# Designing a minibinder for a DNA methyltransferase

The target is methylated-DNA--[protein]-cysteine S-methyltransferase from a Thermotogota bacterium.

Target sequence: MIGIIPAAPGSVRIHVIDGALVRVELLNERLEAVPLHPFTEEFREYLQGRRSSFNLPFAFSTISATPFQEKVFRVVSTIPYGEVLTYSEVGRRIDPERGTKLARAVGQALKKNPLPIVIPCHRVVGKGDLGGFSPSLSWKVFLLNLERGTSKAVNEL

Starting binder sequence: SIRRAAEAIAERARRGPPTPREIRRAIQRMFDLFFDMMRRRDDARRLDADDERLLRLIVRMARAAERGPDAALEELRRILRFLDQ

Predicted starting complex, target first:
Amino acid sequence: MIGIIPAAPGSVRIHVIDGALVRVELLNERLEAVPLHPFTEEFREYLQGRRSSFNLPFAFSTISATPFQEKVFRVVSTIPYGEVLTYSEVGRRIDPERGTKLARAVGQALKKNPLPIVIPCHRVVGKGDLGGFSPSLSWKVFLLNLERGTSKAVNEL
Amino acid sequence: SIRRAAEAIAERARRGPPTPREIRRAIQRMFDLFFDMMRRRDDARRLDADDERLLRLIVRMARAAERGPDAALEELRRILRFLDQ
Repeated sequence: MIGIIPAAPGSVRIHVIDGALVRVELLNERLEAVPLHPFTEEFREYLQGRRSSFNLPFAFSTISATPFQEKVFRVVSTIPYGEVLTYSEVGRRIDPERGTKLARAVGQALKKNPLPIVIPCHRVVGKGDLGGFSPSLSWKVFLLNLERGTSKAVNEL
Repeated sequence: SIRRAAEAIAERARRGPPTPREIRRAIQRMFDLFFDMMRRRDDARRLDADDERLLRLIVRMARAAERGPDAALEELRRILRFLDQ
């Protein structure tokens, strides 16, 4: 089952098997919307700045390849909406003694994130730069700006 | 290719039981290859019936891996039979 949600940088394409989210793809291509209830509604609300968290089922059996990768995904999932950590800060949360040395390994794990947005790898940045992002930095900039702008508005309400 | 990735883990299994980590890596490689193939298609809004069936089989293998390597290898045989048709 496929859902497609238009976004400013392109499109979000999602894959659902037996009621569980198995893939999220950020695409540069602008595709016509394909509804998939209730999954596409939550993504649309998020992309409009009206949702800060998801209630969508997924299973680690479909997304993680290693225990280290799972630790990275779990730490990154704790980063609040509208906030960021550096790769080194994520590493230090995994291993306080050696975590600064893990920054590159954290980056490699996040490149393989099969559920971007839901596992918010865009909230991890380099010191003094954005770091990398797939498919493009335009996507990372869009997601970060969305969350910072909306976070300020939500806090005022 | 997805076939080559599936055959590689099947061949590994002939030399002795694969570890859970080896199984999970093989599954993620098959997912990566599947979605790379999807990104190259002209019609990105649809899966044809064969592609949807292949994705479902890979997902079944991933779910089976939670029960152990033997359950995952049982599903791998279904993937290989599908790819051979």

Nothing here has been measured: all structures and binding effects are computed predictions.

## Design 1: R21Y

The starting binder is the first baseline. R21Y replaces an arginine in its helix 2 that only grazes target T66. If the baseline acquires this mutation, which way does binding move?

Prediction: Upward, most likely. The tyrosine rests against target T66. The gain could come from that packing or from removing a flexible, positively charged side chain. R21Y joins the baseline.

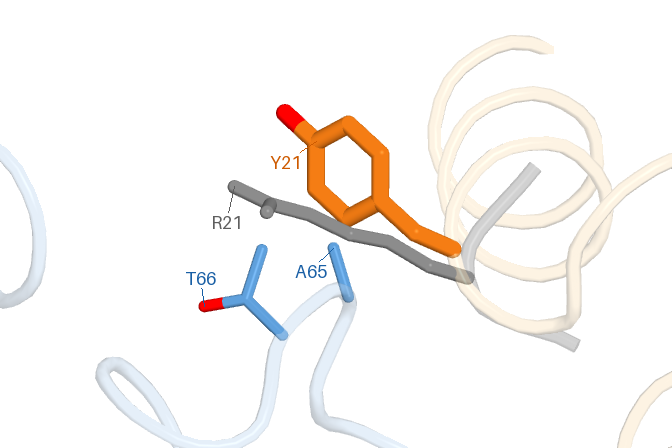
R21Y near target A65 and T66, with the old side chain gray, the new one orange and target residues blue. Here and below, any dashes link polar atoms that lie close in one sampled model; the text follows the consensus of the predictions, so the two can differ.

## Design 2: M38S+A44D

Binder M38, in helix 2, lightly touches target I2, R13 and H15. Binder A44, in the following loop, makes a backbone hydrogen bond to target R13 and packs against L31. Is binding lost with M38S+A44D?

Prediction: Yes, binding is expected to decline. The serine brushes target R13 and H15, while the aspartate keeps only a faint contact with R13. Losing the loop's hydrogen bond and packing may outweigh a new bond from binder E52 to the backbone of target M1, but neither mutation is tested alone. Both are dropped.

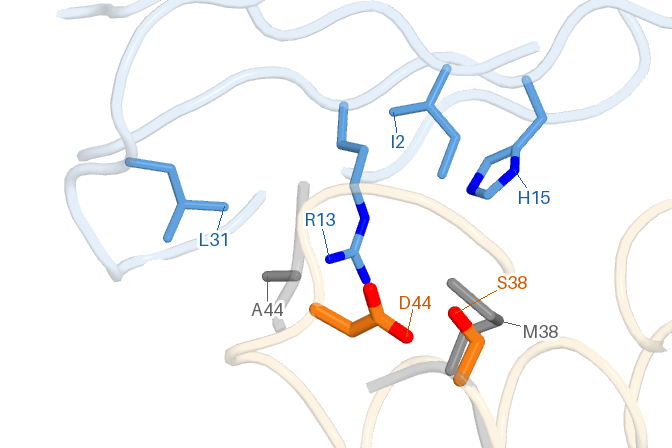
M38S+A44D with target I2, R13, H15 and L31.

## Design 3: R45D

The binder's loop residue R45 lies against target I4, E32 and V34, forming a salt bridge with E32. Does R45D reduce affinity for the target?

Prediction: Yes, modelled affinity decreases. Aspartate only skims target I2, I4 and V34. It is probably too short to reproduce the packing, and its negative charge cannot pair with target E32. The baseline keeps R45.

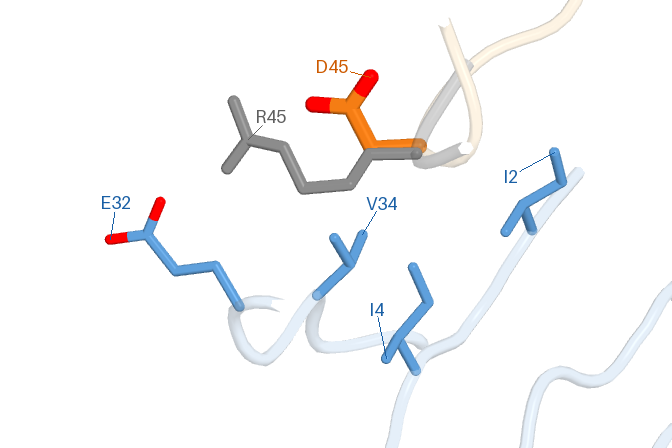
R45D with target I2, I4, E32 and V34.

## Design 4: E52V

Binder E52, in helix 3, makes only marginal contact with target M1. Suppose the baseline takes on E52V: where does binding go?

Prediction: Sharply downward, most likely. Valine finds no lasting contact, and binder A44 loses its hold on target R13 and L31, although binder R24 gains a salt bridge to target E70. The small contact at position 52 does not explain so large a drop, which may reflect a shift of the nearby loop. The baseline stands.

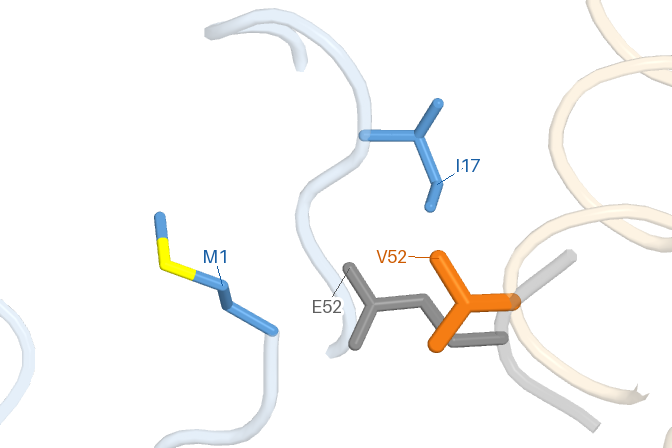
E52V with target M1 and I17.

## Design 5: Y21D

Binder Y21, in helix 2, sits against target T66. Is binding lost with Y21D?

Prediction: No, computed binding is about the same. Aspartate gives up that packing and merely brushes target A65 and P67. Since two such different residues perform alike, the earlier gain may owe more to removing arginine than to adding a ring. The baseline keeps Y21.

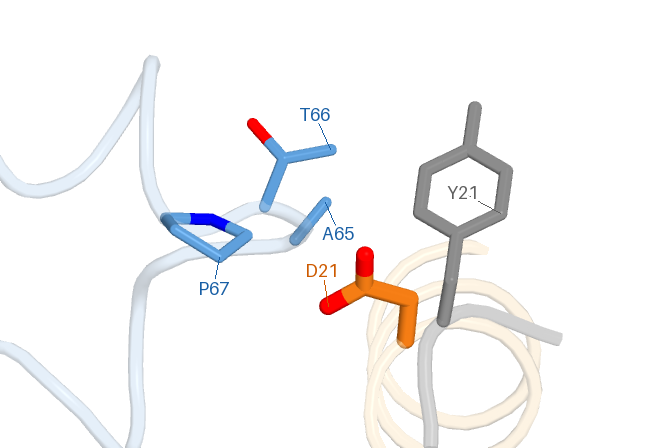
Y21D with target A65, T66 and P67.

## Design 6: R24Y

Binder R24, in helix 2, hydrogen-bonds to the backbone of target S61 and leans on A65. Does R24Y reduce affinity?

Prediction: No, modelled affinity increases. Binder Y24 packs against target T66 and P67 and makes a backbone hydrogen bond to S64. Binder Q28 now also packs against target S64 and bonds to its backbone, while binder F31 meets target I63. The ring seems to help seat helix 2 along this stretch of the target. R24Y joins the baseline.

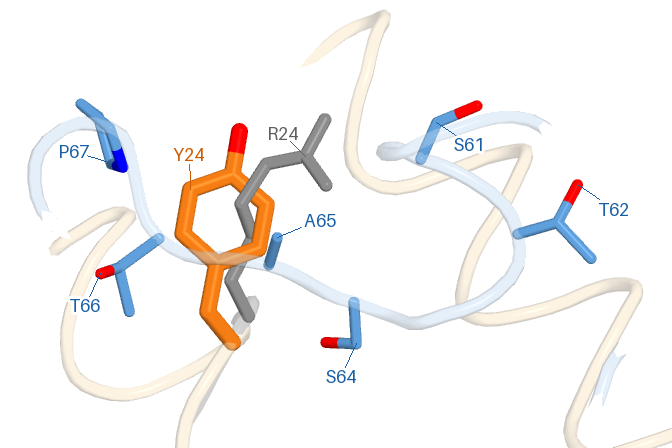
R24Y with target S61, T62, S64, A65, T66 and P67.

## Design 7: R45K

In the binder's loop, R45 still spans target I4 and V34 and pairs with E32. If it becomes lysine, which way does binding move?

Prediction: Most likely downward, by a wide margin. Lysine keeps the salt bridge and packs against target E32 and V34, but loses I4. Positive charge alone appears insufficient, perhaps because arginine's longer reach and flat tip serve all three partners at once. The contacts do not explain why the penalty exceeds that of aspartate on the earlier baseline. R45 stays.

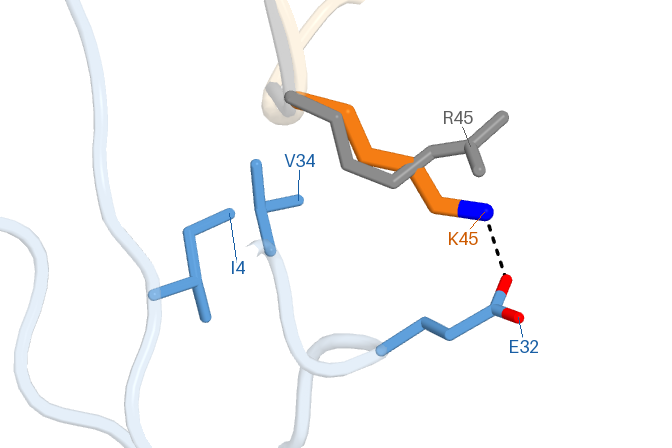
R45K with target I4, E32 and V34.

## Design 8: R39E

Binder R39, in helix 2, forms a salt bridge with target E25 and rests on L27. Is binding lost with R39E?

Prediction: Yes, binding is expected to weaken. The glutamate puts a negative charge beside target E25, probably turning attraction into repulsion. Binder F31 also loses its packing against target I63. The baseline keeps R39.

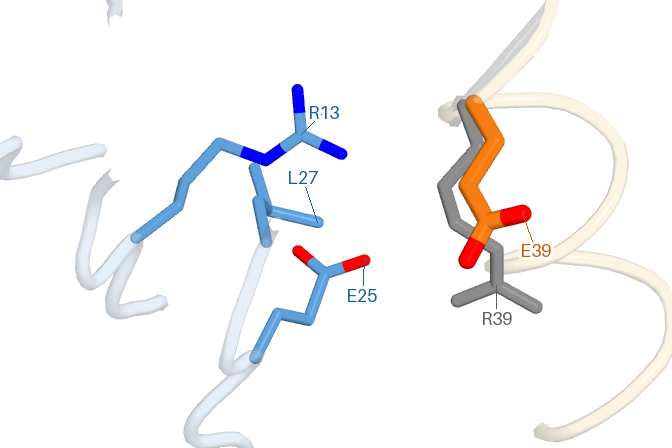
R39E with target R13, E25 and L27.

## Design 9: A62G+R63K

In the binder's helix 3, A62 nestles against target T62 and R63 forms a salt bridge with target D18. Does A62G+R63K reduce affinity?

Prediction: Yes, computed affinity falls. Both interactions give way to glancing contacts, glycine with target S61 and lysine with S61 and T62. Binder Y24 loses its hydrogen bond to target S64, and binder Q28 and F31 lose their packing against target S64 and I63, respectively. Glycine may loosen the helix, or lysine may pair less readily; their effects cannot be separated here. Neither is kept.

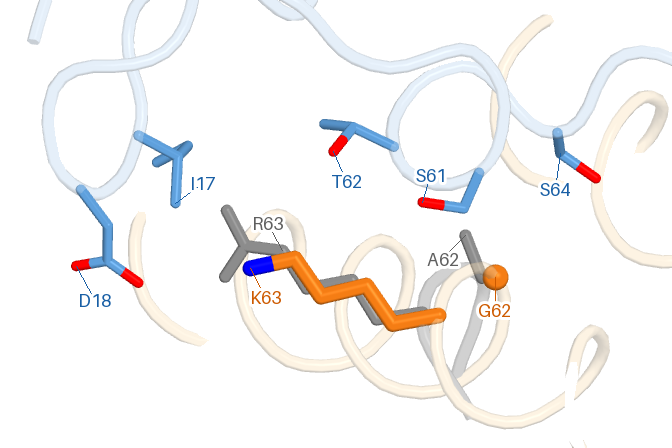
A62G+R63K with target I17, D18, S61, T62 and S64.

## Design 10: A44P+R45N

In the binder's loop, A44 engages target R13 and L31, while R45 engages target I4, E32 and V34. If the baseline acquires A44P+R45N, where does binding go?

Prediction: Steeply downward, most likely. Proline preserves alanine's contacts, and asparagine still packs against target I4 and V34, but the salt bridge to E32 disappears. Alongside the other mutations at binder position 45, this suggests that packing and charge pairing are needed together, though proline may carry its own cost. The baseline is unchanged.

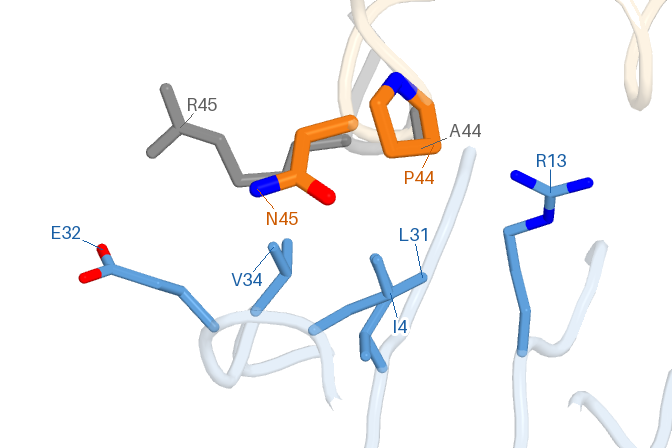
A44P+R45N with target I4, R13, L31, E32 and V34.

## Design 11: R39F+E66A

Binder R39 pairs with target E25 and contacts L27 from helix 2. Binder E66, in helix 3, lies against target S61. Is binding lost with R39F+E66A?

Prediction: Yes, modelled binding declines. Phenylalanine retains the packing against target L27 but cannot form a salt bridge, and alanine scarcely reaches target S61. As with R39E, the missing charge pair is a plausible cause, although E66A may contribute. Both mutations are dropped.

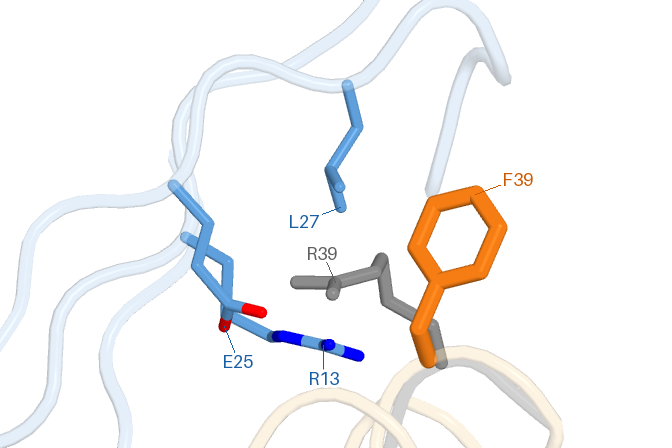
R39F with target R13, E25 and L27.

## Design 12: R56K

Binder R56, in helix 3, packs against target I17 and forms a salt bridge with D18. Does R56K reduce affinity?

Prediction: Yes, predicted affinity drops greatly. Lysine still meets target I17 but no longer pairs with D18. Farther away, binder F31 shifts from target I63 to S64, and binder A44 loses its packing against target L31. Arginine's reach and forked tip may help hold the whole binder in position. The baseline keeps R56.

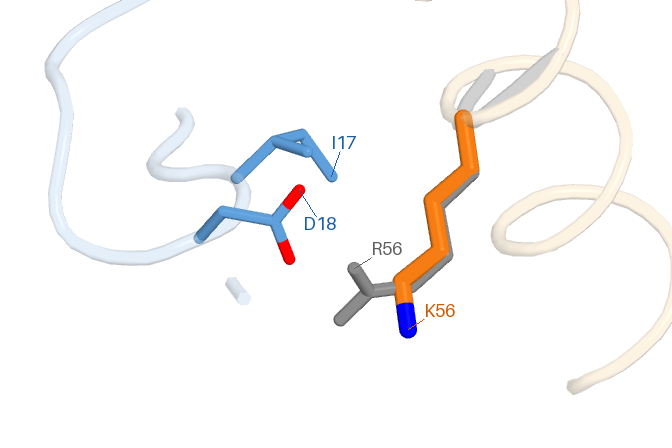
R56K with target I17 and D18.

## Design 13: F35Y

Binder F35, in helix 2, lies against H15 and R23 on the target's strands. If F35Y adds a hydroxyl to this ring, which way does binding move?

Prediction: Far downward, most likely. The binder can no longer be placed reliably on the target, so its new contacts are unknown. One possibility is that the site offers the hydroxyl neither room nor a hydrogen-bond partner. F35 stays.

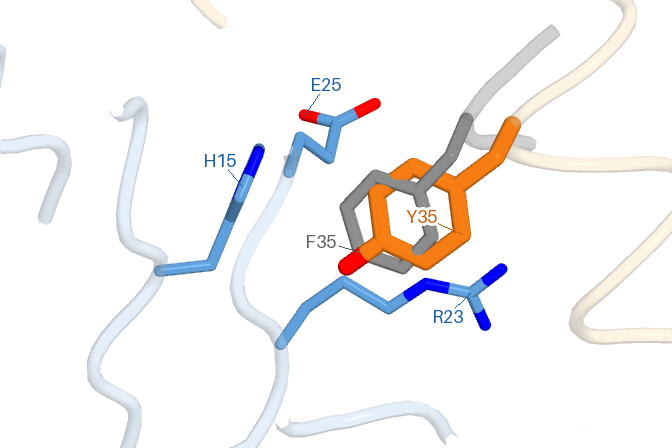
F35Y with target H15, R23 and E25.

## Design 14: F31Y+L47Y

Binder F31, in helix 2, rests on target I63, and binder L47, in the loop, rests on target I2. Is binding lost with F31Y+L47Y?

Prediction: No, binding is expected to improve. Binder Y31 keeps its contact with target I63 and adds a hydrogen bond to the backbone of T62. Binder Y47 spreads across target M1, I2 and H15 and hydrogen-bonds to H15. Each tyrosine adds a polar partner without giving up packing, so either or both could account for the gain. Both join the baseline.

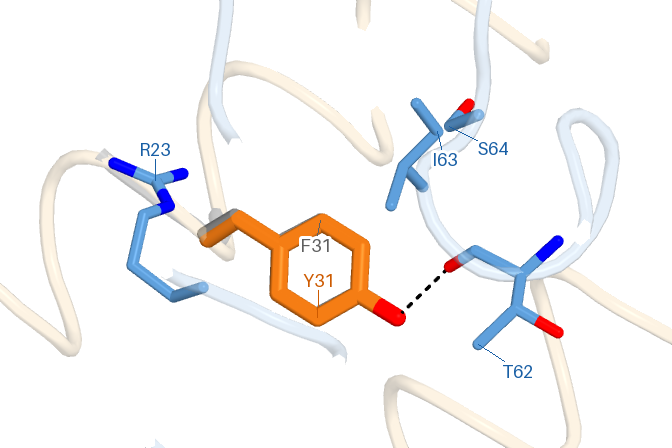
F31Y with target R23, T62, I63 and S64.

## Design 15: R25L+M38E

In the binder's helix 2, R25 sits near the similarly positive target K112, while M38 grazes target I2 and R13. Does R25L+M38E reduce affinity?

Prediction: Yes, computed affinity falls sharply. No dependable arrangement of the complex emerges, so contacts cannot explain the result. Both designs that replace binder M38 with a polar residue fare worse, hinting that a nonpolar side chain suits it, but each includes a second mutation. Neither R25L nor M38E is kept.

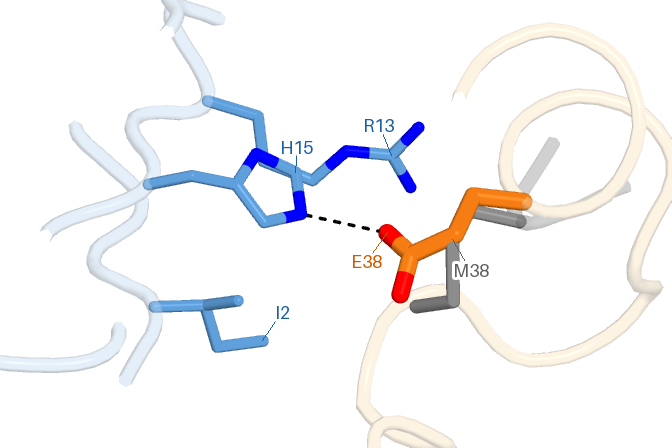
M38E with target I2, R13 and H15.

## The resulting binder

The best overall is design 14, which carries R21Y+R24Y+F31Y+L47Y. It is predicted to bind far better than the starting binder, and its interface is modelled with confidence.

Final binder sequence: SIRRAAEAIAERARRGPPTPYEIYRAIQRMYDLFFDMMRRRDDARRYDADDERLLRLIVRMARAAERGPDAALEELRRILRFLDQ

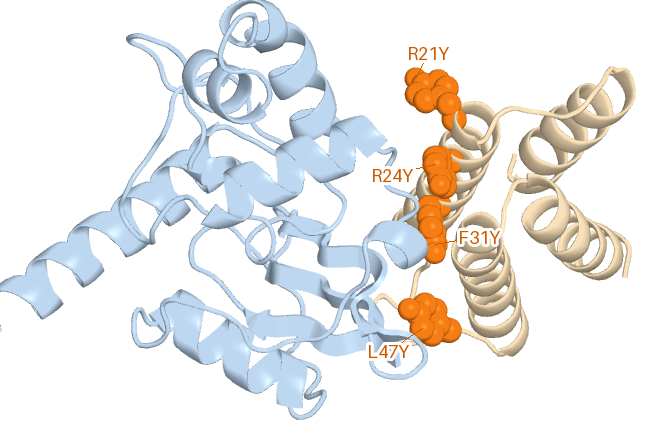
The whole final complex, with the target pale blue, the binder pale orange and side chains that differ from the start as orange spheres.

## What this target wants from a binder

Along target T62 to P67, the predictions favor binder residues that combine packing with hydrogen bonding: tyrosine at 24, supported by Q28. Tyrosines at binder 31 and 47 are favored as a pair, with partners at target T62 and H15. Binder position 21 accepts tyrosine or aspartate in preference to arginine.

Opposite the target's acidic residues, the predictions favor arginine: binder R45 for target E32, binder R39 for target E25, and binder R56 and, less certainly, R63 for target D18. Binder F35 supplies a nonpolar ring against target H15 and R23. Binder A44 and A62 provide compact contacts, and binder L55 and V59 cover target I17, though none of these four is tested alone.

The predictions argue against lysine at binder 45 or 56, charge reversal at 39 or 45, tyrosine at 35 and valine at 52, and suggest caution with polar residues at 38. Neither a chemically similar replacement nor a position with little target contact guarantees that predicted binding survives.